# Nanobody mutations against a nucleotidyltransferase family protein

Target, a nucleotidyltransferase family protein: MNQSLENQLVTLIEADVWMLSILDIVRDLSLADCWIGAGFVRNKVWDVLHNINRTPLNDIDIIYFDRSKATKEQDLEIETQLKSLYPSLNWSVKNQARMHLRNGHTAYATCKEAISYWPETATAIAVQRSATHDIKCLAPYGLEDLFALLVQPTPDFDIAQYQERICTKAWNITWNLLAIKTGDHKNP

Starting nanobody binder, numbered sequentially along its chain: QVQLQESGGGLVQPGGSLRLSCAASGRIASKNLMSWFRQAPGKEREFVAVATQGNKHAFYADSVQGRFTVSRDDAKNTVYLQMNSLKPEDTAVYYCAIRQPNPRGIGVVYWGQGTQVTVSA

This is the structural model for those sequences.
């Protein structure tokens, strides 16, 4: 019964000691509503579907939600602590309680809401490991685009920014099976 | 440049089984992904299942998980879909697809013509 795409993703993560170690580090920060998202999850599934070994990540994207400490300075302090302890990884920490102003949105209530505005449906995914060692997943748009290697923008993301991002990221060099939508919906 | 031919569709009673096959011919890249999609009348085409080369990994949409099995015979460039415990809501045209790189590094998708599966009470 628990063989959904979410459970299939959880199984992939549970078999990956490197991902688990990073999830444990982030859990131990004890931040409210705290997740690792974007490339951490997306690239793992892309690597698996391309039958390739783990590709390097630029950043470990940590998000959390805490209105009582919603400053850039607090986020940078956490990043500095992580870099001091784990210098081989590039940590990004963003309290989503402060990000709506930078992004031109109304205030978010949770990390799940915040990631619904991320650039691609395949990127708008985050995971955490609970204190009881369960892997939990946020995927406001589901996981089917990710597992179908479909790259498309989320509904409200600015199309010009999306197109520039796709050009700059050049994901098809690493993952040459991706179907990247540029605004053309004729891939049936 | 690539042609896909599905077979194995048909009419079946609820609880029955069907096995779909899809053979790819033409210029098949050594690295490719084979998958199944379906489209019910008046609905969008939806993901069903995907298999990586060598059957190393297989993933399924929630609606078919545990009932359908996807597999590949890479020597024949053929993907299969074993459909068990069929339900009326599985009624759709089933399409196979192959995804492979072009010289510019962009994945190109080729689609089959589709095969009708009808599950009638």
């Amino acid at each position: 019964m628990n063989q959904s795409l979410e459970n299939q993703l959880v199984t992939l993560i549970e078999a990956d000691v490197w991902m688990l170690s990073i999830l444990d580090i982030v859990r131990d920060l004890s931040l409210a509503d705290c997740w690792i998202g974007a490339g951490f999850v997306r690239n793992k599934v892309w690597d698996v579907l391309h039958n390739i070994n783990r590709t390097p990540l630029n950043d470990i994207d940590i998000i959390y939600f805490d209105r009582s400490k919603a400053t850039k300075e607090q986020d940078l302090e956490i990043e500095t602590q992580l870099k001091s302890l784990y210098p081989s990884l590039n940590w990004s920490v963003k309290n989503q309680a402060r990000m709506h102003l930078r992004n031109g949105h109304t205030a978010y209530a949770t990390c799940k809401e915040a990631i619904s505005y991320w650039p691609e449906t395949a990127t708008a995914i985050a995971v955490q490991r609970s204190a009881t060692h369960d892997i939990k997943c946020l995927a406001p748009y589901g996981l089917e685009d990710l597992f179908a290697l479909l790259v498309q923008p989320t509904p409200d993301f600015d199309i010009a920014q999306y197109q520039e991002r796709i050009c700059t990221k050049a994901w098809n060099i690493t993952w040459n099976l991706l179907a990247i939508k540029t605004g053309d919906h004729k891939n049936p | 440049q690539v042609q896909l031919q599905e077979s194995g569709g048909g009419l079946v009673q609820p609880g029955g089984s069907l096995r779909l096959s899809c053979a790819a011919s033409g210029r098949i890249a050594s690295k490719n992904l084979m998958s199944w999609f379906r489209q019910a009348p008046g609905k969008e085409r939806e993901f069903v299942a995907v298999a990586t080369q060598g059957n190393k990994h297989a993933f399924y949409a929630d609606s078919v998980q545990g009932r359908f099995t996807v597999s590949r015979d890479d020597a024949k460039n053929t993907v299969y879909l074993q459909m068990n415990s069929l339900k009326p809501e599985d009624t759709a045209v089933y399409y196979c697809a192959i995804r492979q790189p072009n010289p510019r590094g962009i994945g190109v998708v080729y689609w089959g013509q589709g095969t009708q599966v009808t599950v009638s009470a």

All structures and outcomes here come from computed models of the interface, not from measurement.

## 1. L33H

Q: The binder's L33, in CDR1, rests against target L149. What happens with histidine there?

A: The predicted effect is strongly negative, and the mutant cannot be placed reliably on the target. A polar ring probably suits this leucine contact poorly. The starting design remains the current lead.

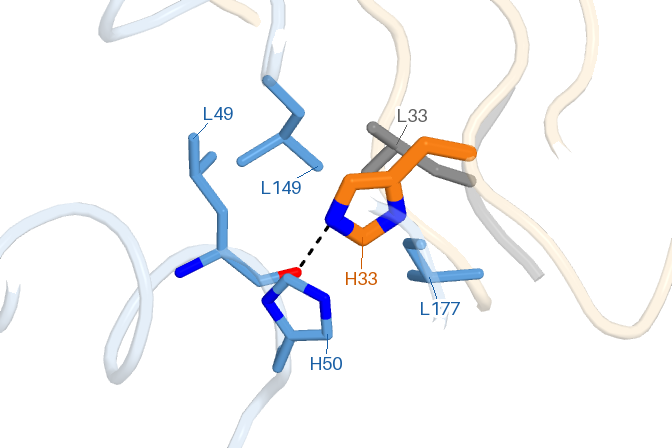
L33H near target L49, L149 and L177, with the old side chain gray, the new one orange and target residues blue. These views use one predicted model apiece and draw its polar contacts as dashes; the text counts only contacts that most of the models share.

## 2. T52S

Q: In CDR2, T52 touches target L49 and hydrogen-bonds to target N51. What if serine replaces it?

A: The predicted effect is positive, and this mutant becomes the current lead. Serine keeps both contacts. The binder's L33 now reaches target L49, though its G107 loses a backbone hydrogen bond to target L178. Dropping the methyl group may allow a closer fit.

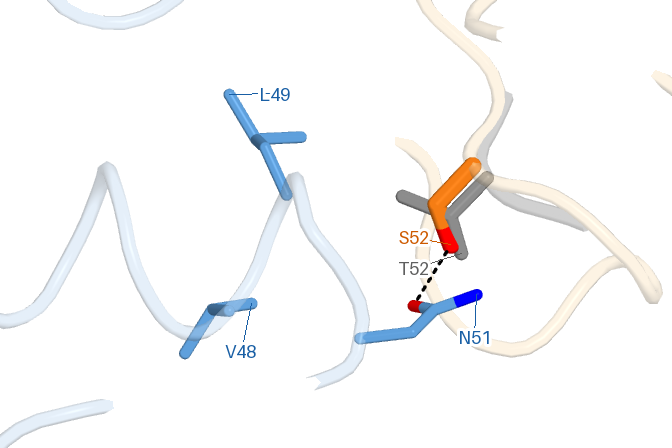
T52S with target V48, L49 and N51.

## 3. H57Y

Q: H57, also in CDR2, lies against target V48. How does tyrosine compare?

A: Its predicted effect is negative. Y57 still meets V48, but the binder's S52 loses target L49 and N51, and its L33 also leaves L49. The larger ring may displace its neighbors, so H57 stays.

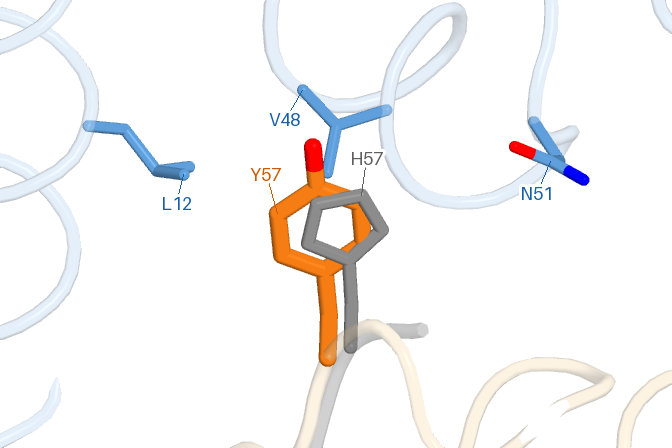
H57Y beside target L12, V48 and N51.

## 4. P101L

Q: P101 in CDR3 contacts target N176. What does leucine do in its place?

A: The mutation has a large negative predicted effect, leaving no dependable model of the complex. Proline restricts the backbone and may hold CDR3 in shape, so it is kept.

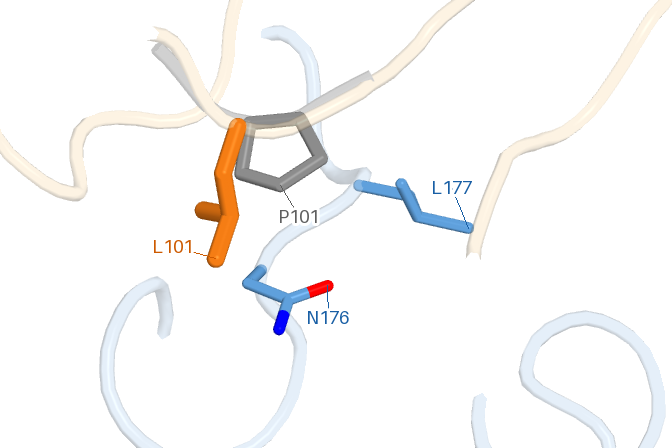
P101L next to target N176 and L177.

## 5. N32H

Q: N32 in CDR1 only grazes target L177. Does histidine make a difference?

A: Yes, the prediction is negative, and the mutation is dropped. H32 is just as marginal a partner for L177, so the contacts do not explain the loss.

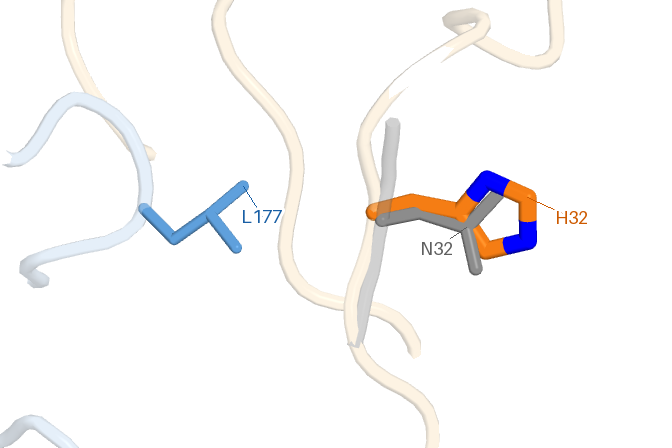
N32H and target L177.

## 6. F59W

Q: F59 in CDR2 nestles among target Q8, L12, V48, L49 and F147. How does tryptophan fare here?

A: The predicted effect is sharply negative, and no trustworthy binding arrangement emerges. This mostly hydrophobic pocket probably fits a phenyl ring but lacks room for an indole. F59 stays.

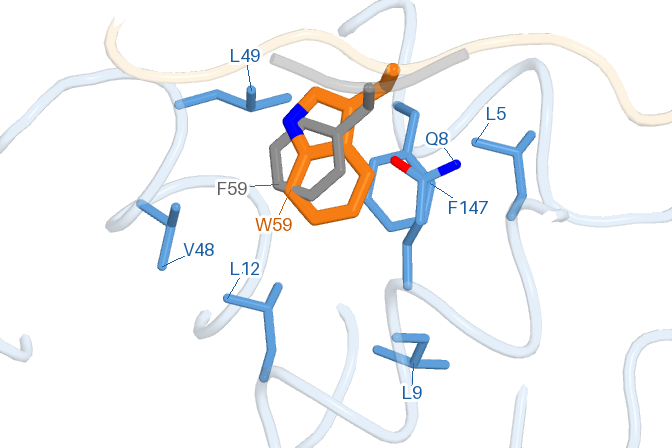
F59W amid target Q8, L12, V48, L49 and F147.

## 7. K56S

Q: K56 in CDR2 leans on target N51. What follows from shortening it to serine?

A: A large negative effect is predicted, so lysine remains. S56 hardly reaches N51, the binder shifts, and its S52 loses both target L49 and N51. Lysine's long side chain may brace this edge of the interface.

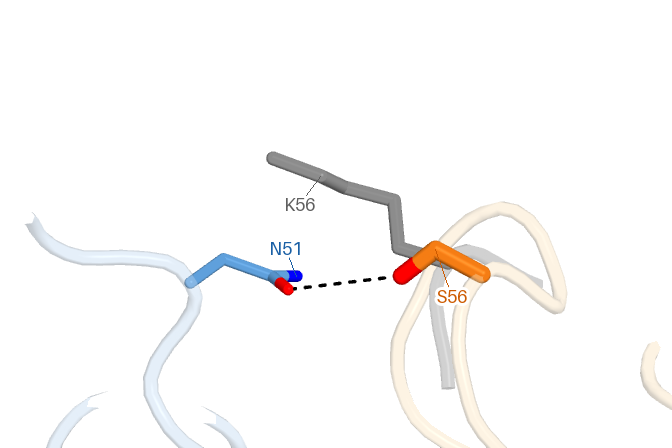
K56S alongside target N51.

## 8. G107L

Q: G107 in CDR3 forms a backbone-to-backbone hydrogen bond with target N176. What if it becomes leucine?

A: The predicted effect is negative, and the current lead stands. L107 touches target L177 but gives up that bond. Binder P101 loses target N176, binder L33 loses target L49, and binder D62 nears the like-charged target E144. Leucine's bulk may unsettle the fit.

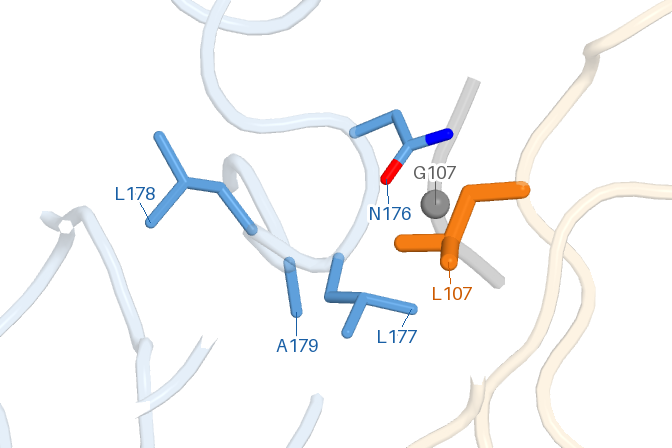
G107L near target N176, L177 and L178.

## 9. L33F

Q: In the current lead, L33 touches target L49 and L149. How does phenylalanine do?

A: It has a negative predicted effect and is discarded. F33 adds contacts with target A148 and L177, but binder S52 loses target L49 and N51, and binder R99 loses its hydrogen bond to the L177 backbone. The ring seems to gain contacts at its neighbors' expense.

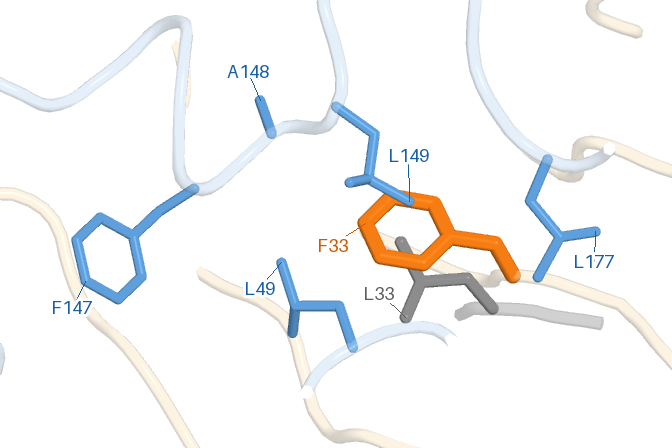
F33 in place of L33, among target L49, A148, L149 and L177.

## 10. G107A

Q: G107 still shares its backbone hydrogen bond with target N176. What does alanine bring?

A: The predicted effect is positive, making this the current lead. A107 trades that bond for contact with target L177. The binder's P101, I106 and F47 gain target L177, I180 and A148 respectively, while its L33 loses target L49. Leucine also reached L177, so alanine's advantage is probably its small size.

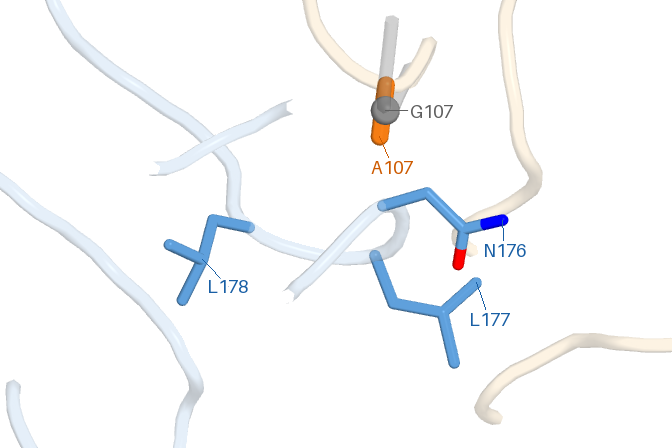
G107A by target N176, L177 and L178.

## 11. N32Y

Q: N32 makes only glancing contact with target L177. What about tyrosine?

A: The prediction comes out negative, and N32 stays. Y32 also merely brushes L177, while binder F47 gains target F147. Neither observation accounts for the decline.

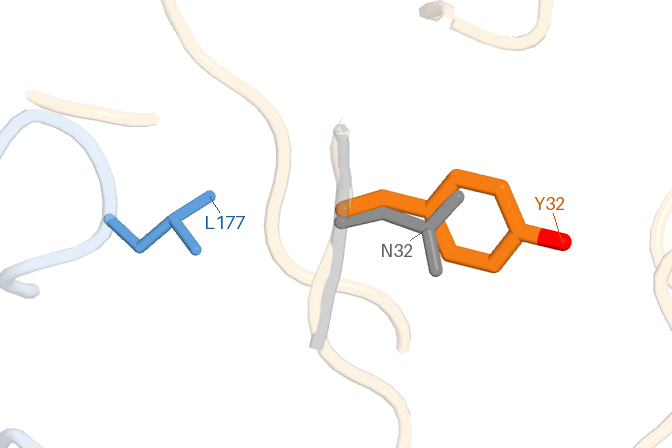
N32Y and target L177.

## 12. I106P

Q: I106 in CDR3 sits against target I180. What does proline do here?

A: With a positive predicted effect, this mutant takes over as the current lead. P106 keeps the I180 contact. The contacts offer no explanation, though proline may stiffen the loop in a useful shape.

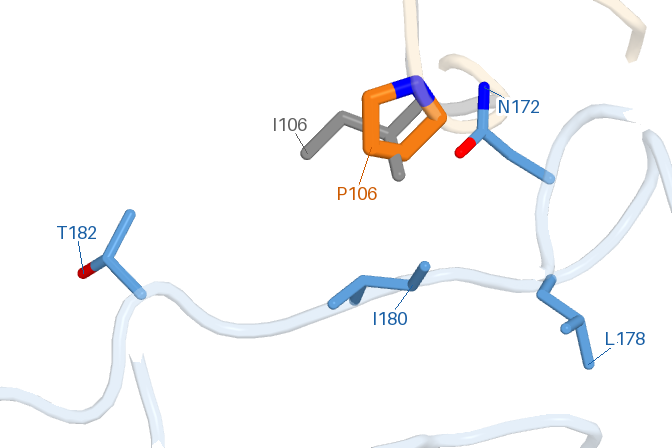
I106P with target N172, L178 and I180.

## 13. Q100K

Q: Q100 in CDR3 scarcely meets target L177. Does lysine change anything?

A: The predicted effect is essentially neutral, and the current lead keeps Q100. K100 makes no lasting target contact, suggesting that this side chain contributes little.

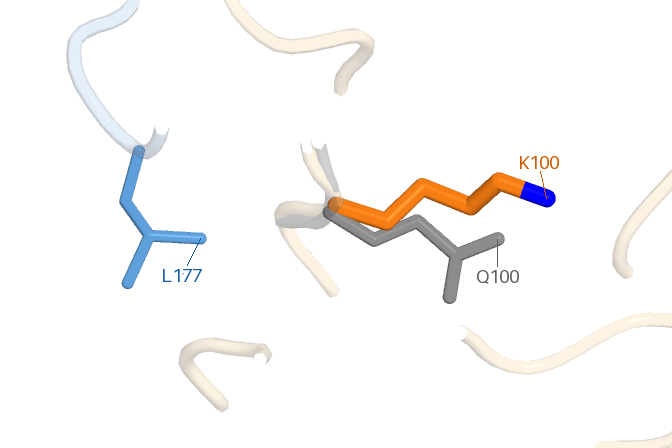
Q100K near target L177.

## 14. R99Q

Q: R99 in CDR3 hydrogen-bonds to the backbone of target A148, L149 and L177, and lies against L177 and A179. How does glutamine compare?

A: The effect is predicted to be positive, and the mutation joins the current lead. Q99 keeps those hydrogen bonds and the A179 contact, though it no longer rests against L177. Binder L33 regains target L49, and binder F47 reaches target L5. A shorter, neutral side chain may satisfy the backbone with less crowding.

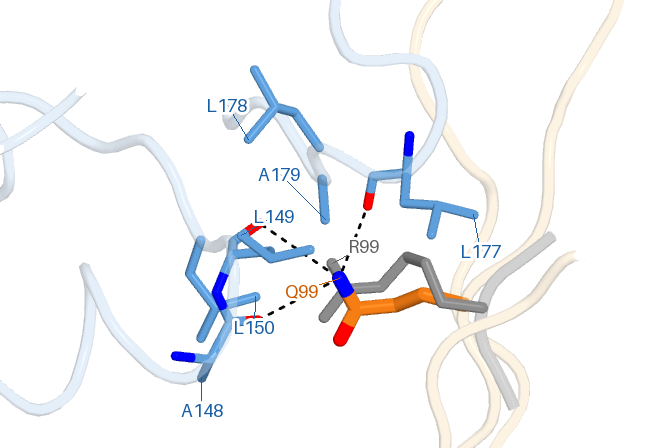
R99Q among target A148, L149, L177 and A179.

## 15. L33R

Q: L33 again touches target L49 and L149. What happens with arginine?

A: The predicted effect is heavily negative, with no credible placement of the binder. Burying a charge between leucines is probably costly. The current lead is unchanged.

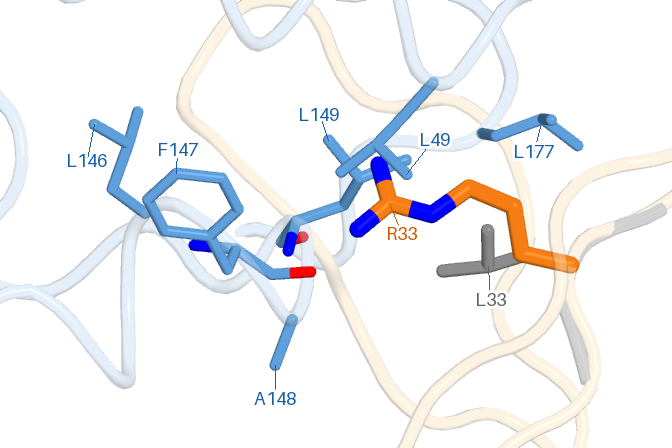
L33R laid onto the earlier design's pose, near target L49, L149 and L177.

## 16. L33M

Q: How does methionine fare in place of L33, against the same target leucines?

A: The predicted effect is negative, so leucine stays. M33 keeps L149 and adds target A148 and L177, but leaves L49. Binder Q53 finds new contacts, yet both it and S52 lose their hydrogen bonds to target N51. Leucine's branched shape seems to matter as well as its hydrophobicity.

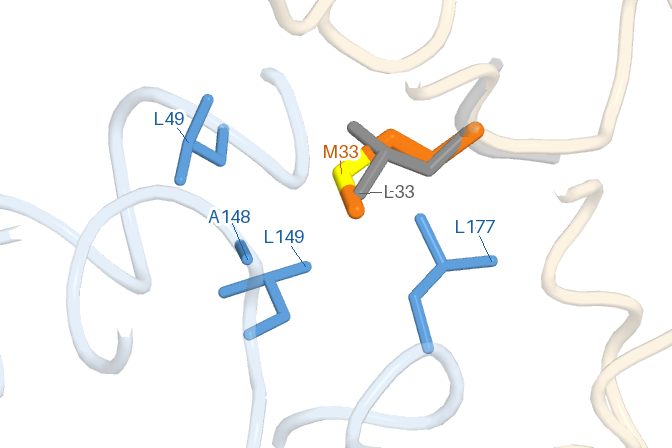
L33M with target L49, A148, L149 and L177.

## What this target wants

The best design carries T52S, R99Q, I106P and G107A. It is predicted to bind far better than the start, with a confidently modelled interface.

Final sequence: QVQLQESGGGLVQPGGSLRLSCAASGRIASKNLMSWFRQAPGKEREFVAVASQGNKHAFYADSVQGRFTVSRDDAKNTVYLQMNSLKPEDTAVYYCAIQQPNPRGPAVVYWGQGTQVTVSA

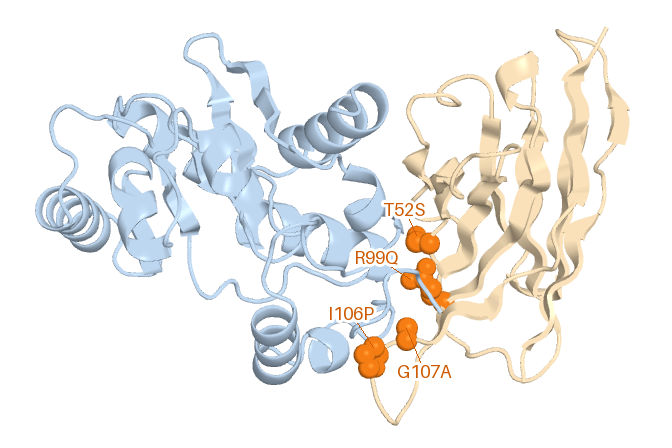
The final complex, with the target pale blue, the binder pale orange and side chains that differ from the start as orange spheres.

The predictions favor closely fitted hydrophobic side chains at binder positions 33 and 59: leucine against target L49 and L149, and phenylalanine in the pocket formed by target Q8, L12, V48, L49 and F147.

Around target N51, they favor a small hydroxyl side chain at binder position 52 and the long K56, with H57 nearby on target V48. Every mutant seen to lose the hydrogen bond from S52 to N51 fares worse.

In CDR3, they favor neutral glutamine at 99 to hydrogen-bond with the target backbone, prolines at 101 and 106 against target N176 and I180, and alanine at 107 against target L177. Position 100 tolerates lysine.

They argue against polar or charged residues at binder position 33, and even phenylalanine or methionine there. Also disfavored are larger rings at 57 and 59, serine at 56, leucine at 101 or 107, and histidine or tyrosine at 32. Added contacts appear to help little when they disturb those already in place.